Engineer: The target is a TfoX/Sxy family protein from Pleionea.

Target sequence: MTKTSTMAPIESLRNLGPKSAQWLAAIDVYTYDDLQKLGPVTAYRLLQSAGYKVSLSLLYAMYGALEDLVWNQLPQTTKDDLIAALNDQPSPFA

Starting minibinder: SVEDVLLELREILMVDKPGAHIEVRVENGEYYVRINNGEWIKITEEQLRRIVEFLRNYYEKLPARFIVRRVLEIIAQ

Analyst: Every structure and outcome here is a model's prediction, not a laboratory measurement.

Engineer: In what direction, if any, would E to K at binder position 11 move binding?

Analyst: Downward, the prediction says. E11, in the first helix, hydrogen bonds to the backbone of target G17, K19 and S20, and to the S20 side chain. Backbone NH groups at the start of a target helix probably welcome a carboxylate, which lysine cannot mimic. The variant has no reliable pose, and we keep the starting design.

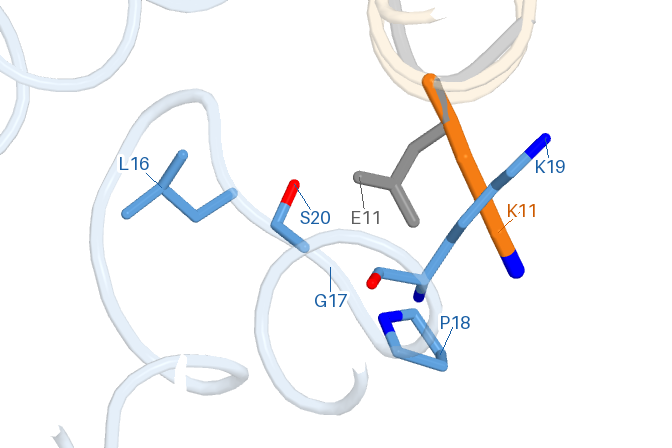
E to K at position 11 is overlaid on the earlier pose near G17, K19 and S20, with the old side chain gray, the new one orange and target residues blue. Dashes in these pictures mark polar contacts in a single prediction; the text counts only contacts that most of the models share.

Engineer: How does L to F at position 9 fare against the best design so far?

Analyst: Far worse in the prediction. L9, also in the first helix, rests against target W71. With phenylalanine, no dependable binding arrangement emerges; the rigid ring may be too bulky there.

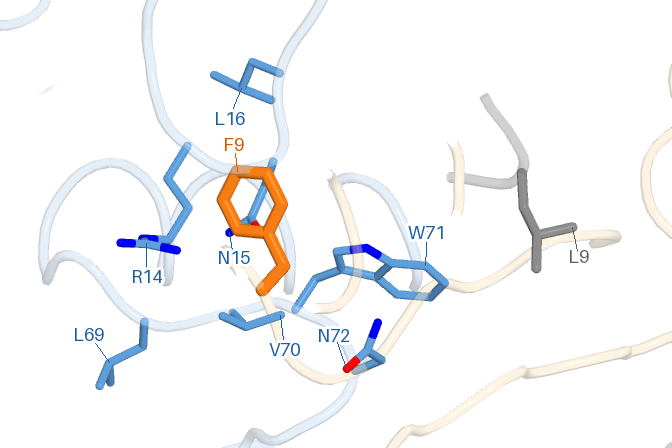
L to F at position 9 is overlaid on the earlier pose near target W71.

Engineer: Does R to E at position 10 improve complementarity?

Analyst: No, predicted binding worsens sharply. R10 reaches from the first helix to lie against target N15, A61 and W71, hydrogen bonding to S20 and the N15 backbone. Glutamate yields no trustworthy pose, perhaps because it brings a charge on a shorter arm into partly nonpolar surroundings.

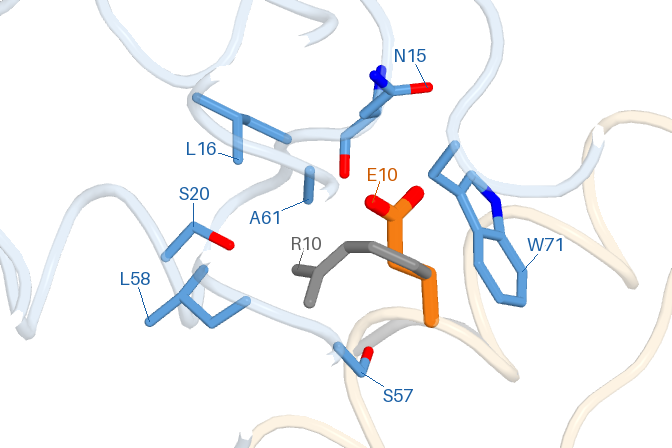
R to E at position 10 is overlaid on the earlier pose near target N15, S20, A61 and W71.

Engineer: Which way does affinity move with L to M at position 7 plus D to R at position 16?

Analyst: Computed affinity goes down. L7, in the first helix, contacts target N15 and L16. D16, in the following loop, pairs backbones with target K53 and touches S55. The variant's placement is uncertain. Arginine near K53 could be unfavorable, but the two mutations cannot be separated.

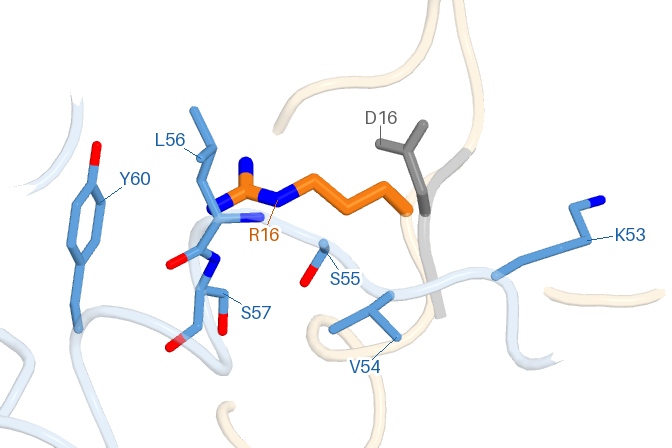
D to R at position 16 is overlaid on the earlier pose near target K53 and S55.

Engineer: Is R to Q at position 25 worth synthesizing for tighter binding?

Analyst: Likely yes, as it is predicted to bind better. R25, on the first strand, hydrogen bonds to the backbone of target L74 but sits near the positive K79. Neutral glutamine keeps that bond and adds one to K79, apparently turning repulsion into attraction. This becomes the best design so far.

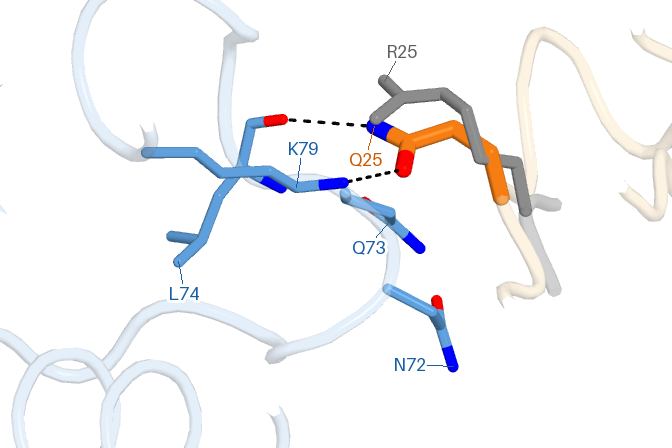
R to Q at position 25 is shown with target L74 and K79.

Engineer: Would M to Y at position 14 with V to N at position 26 raise or lower binding?

Analyst: Lower it greatly, by prediction. M14, ending the first helix, nestles among target K19, S20, W23 and L58, and its backbone bonds to S55. V26, on the first strand, touches target N72 and pairs backbones with it. No convincing pose remains. Tyrosine may crowd its site, or asparagine may weaken the strand.

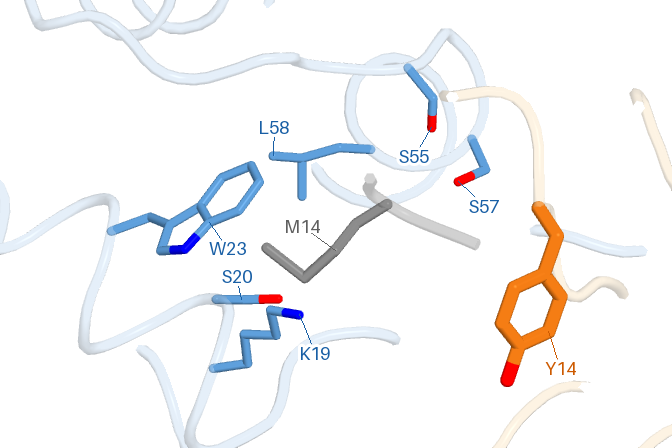
M to Y at position 14 is overlaid on the earlier pose near target K19, S20, W23 and L58.

Engineer: Where would R to W at position 10 with R to L at position 34 take binding?

Analyst: Steeply downward in the model, with no reliable pose. Tryptophan might be too large for R10's place beside target A61 and W71. R34, on the second strand, only grazes target Q76, though its replacement could still contribute.

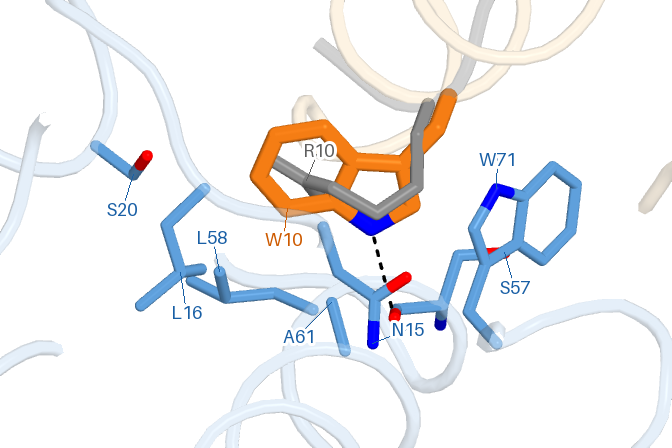
R to W at position 10 is shown with target N15, A61 and W71.

Engineer: How does E to T at position 11 with V to Y at position 24 compare?

Analyst: It is predicted to fare far worse, and its position on the target is unresolved. Threonine probably lacks the reach and charge for E11's bonds to target G17, K19 and S20. V24, on the first strand, just brushes target W71 and N72, and tyrosine could crowd them. Either may be responsible.

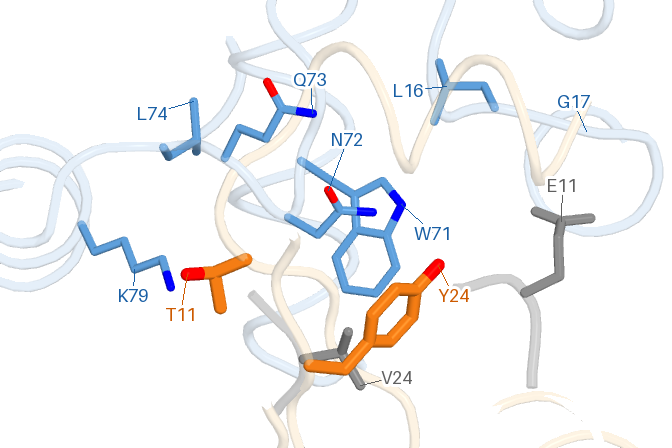
E to T at position 11 and V to Y at position 24 are overlaid on the earlier pose near target G17, W71 and N72.

Engineer: Does D to E at position 16 improve the fit?

Analyst: No, modelled binding worsens. The longer side chain preserves the backbone bond with target K53 and the contact with S55, and adds packing against K53. Those contacts don't explain the decline.

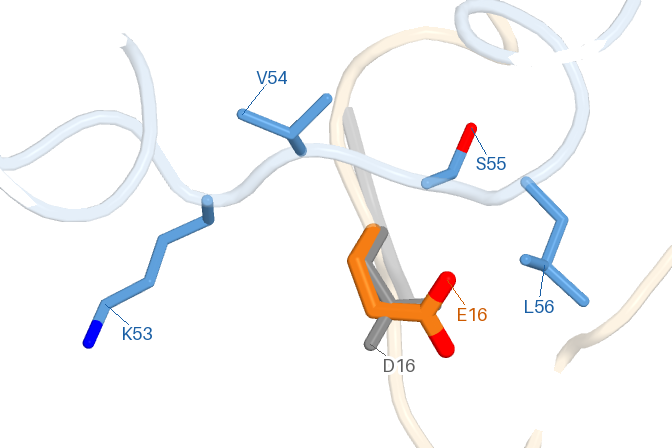
D to E at position 16 is shown with target K53 and S55.

Engineer: Which direction does affinity take with L to N at position 7 plus R to M at position 10?

Analyst: Upward, as predicted. N7 only skims target N15, where leucine leaned on N15 and L16. M10 gives up arginine's hydrogen bonds but sits among target L16, L58, A61 and W71, a nonpolar pocket that plausibly suits a flexible, uncharged chain.

Elsewhere, binder E3 gains a salt bridge with target R14, and binder L6 engages W71 and N72. Binder L13 loses a backbone bond to S57, and V26 its packing on N72. Neither mutation can take sole credit, and both carry forward.

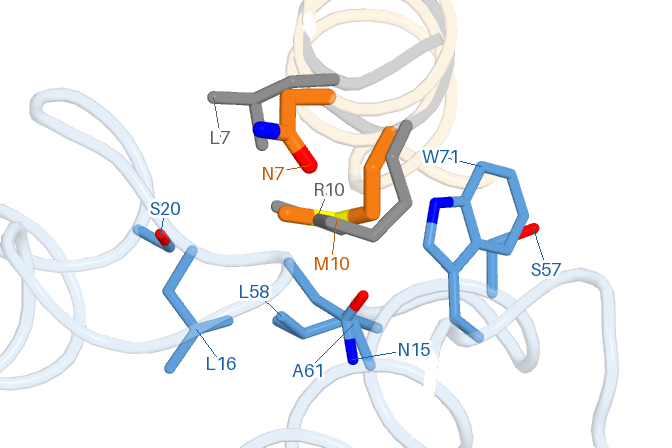
R to M at position 10 and L to N at position 7 are shown with target N15, L16, L58, A61 and W71.

Engineer: Is L to N at position 13 with D to Q at position 16 worth making?

Analyst: No, it is expected to bind far worse. The backbone of L13, in the first helix, bonds to target S55, and that of D16 to K53. The variant has no dependable pose. New side chains could keep such bonds in principle, so the pair may disturb the local shape.

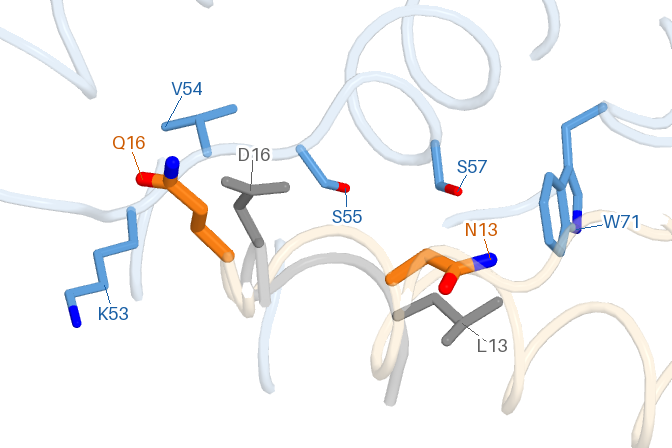
D to Q at position 16 and L to N at position 13 are overlaid on the earlier pose near target K53 and S55.

Engineer: Relative to the best design so far, would V to E at position 15 raise or lower binding?

Analyst: Raise it, according to the prediction. This loop residue lies against target W23 before and after, while binder E60 loses its salt bridge with target K19. The contacts don't account for the gain, though an acid may suit the nearby target lysines, K19 and K53. We keep E15.

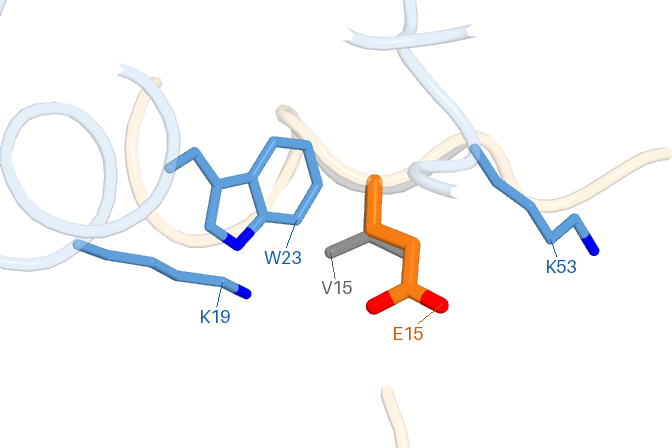
V to E at position 15 is shown with target K19, W23 and K53.

Engineer: How would M to I at position 10 with Q to W at position 25 shift binding?

Analyst: Far downward, the model indicates. I10 keeps target A61 and W71 and picks up S57, but loses L16 and L58. W25 lies against target N72, Q73 and L74, without glutamine's bonds to K79 and the N72 and L74 backbone. Binder E11 gains a bond to target G17, while N7 loses one it had by now formed to N15. Poorer pocket filling and lost polar bonds could both matter.

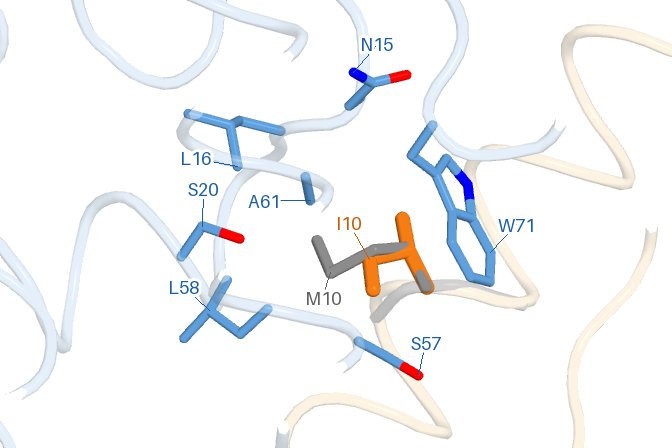
M to I at position 10 is shown with target L16, S57, L58, A61 and W71.

Engineer: How does D to L at position 16 fare?

Analyst: Far worse in the prediction, with no credible pose. Aspartate sat by target K53 and S55, and a greasy side chain may suit that polar edge, or the binder's own loop, poorly.

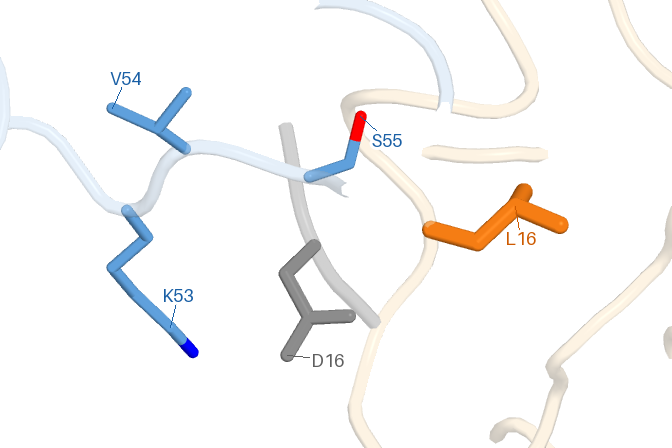
D to L at position 16 is overlaid on the earlier pose near target K53 and S55.

Engineer: Does E to L at position 15 make the interface more complementary?

Analyst: No, computed binding falls sharply. Leucine still touches target W23, so contacts offer no explanation. Both valine and leucine trail glutamate here, suggesting that its charge or polarity matters.

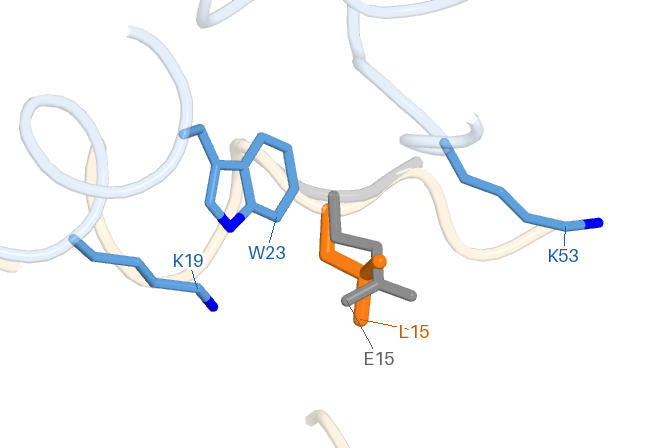
E to L at position 15 is shown with target K19, W23 and K53.

Engineer: Which way does affinity go with D to E at position 16 plus F to E at position 66?

Analyst: Strongly upward in the prediction. E16 keeps aspartate's contacts with target K53 and S55. Position 66, in the third helix, has no consistent target contact either way. Binder E15 and E60 both gain salt bridges with target K19, and E11 gains a bond to the G17 backbone.

D to E alone did worse in an earlier design, so the gain could come from E66, the pairing or the intervening mutations. Both mutations are kept.

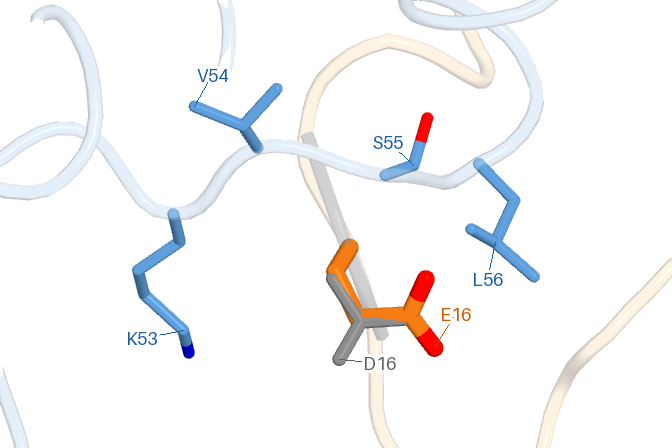
D to E at position 16 is shown with target K53 and S55.

Engineer: Which design is best overall?

Analyst: That last variant, which carries N7, M10, E15, E16, Q25 and E66. It is predicted to bind far better than the start, with a confidently modelled interface.

Final sequence: SVEDVLNELMEILMEEKPGAHIEVQVENGEYYVRINNGEWIKITEEQLRRIVEFLRNYYEKLPAREIVRRVLEIIAQ

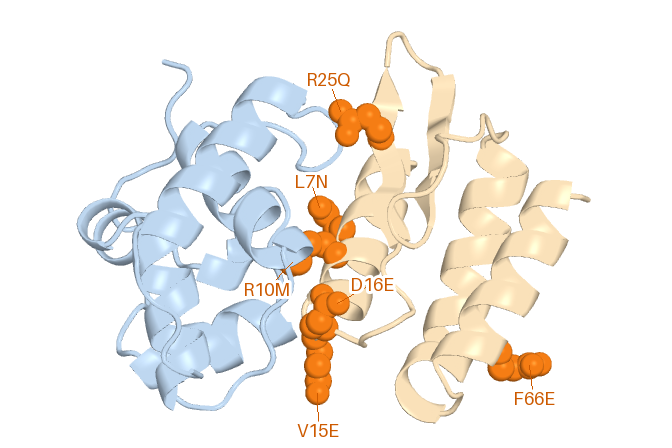
The final complex shows the target in pale blue, the binder in pale orange and side chains that differ from the start as orange spheres.

Engineer: What does this target want from a binder?

Analyst: The predictions favor a first helix with a nonpolar core contact: L9 against target W71, M10 in the pocket of L16, L58, A61 and W71, and M14 beside W23 and L58. Around it they favor acids, with E11 bonding to target G17, K19 and S20, E15 and E60 pairing with K19, and E3 with R14. Position 16 does best as an acid, its backbone bonded to target K53. On the first strand, positions 24 to 26 hydrogen bond to target N72, and neutral, polar Q25 suits K79.

They disfavor positive charge at 11 or 25, phenylalanine at 9, glutamate at 10 and leucine at 15 or 16. Large aromatics at 10, 14, 24 and 25 also look risky, though each appears only alongside another mutation.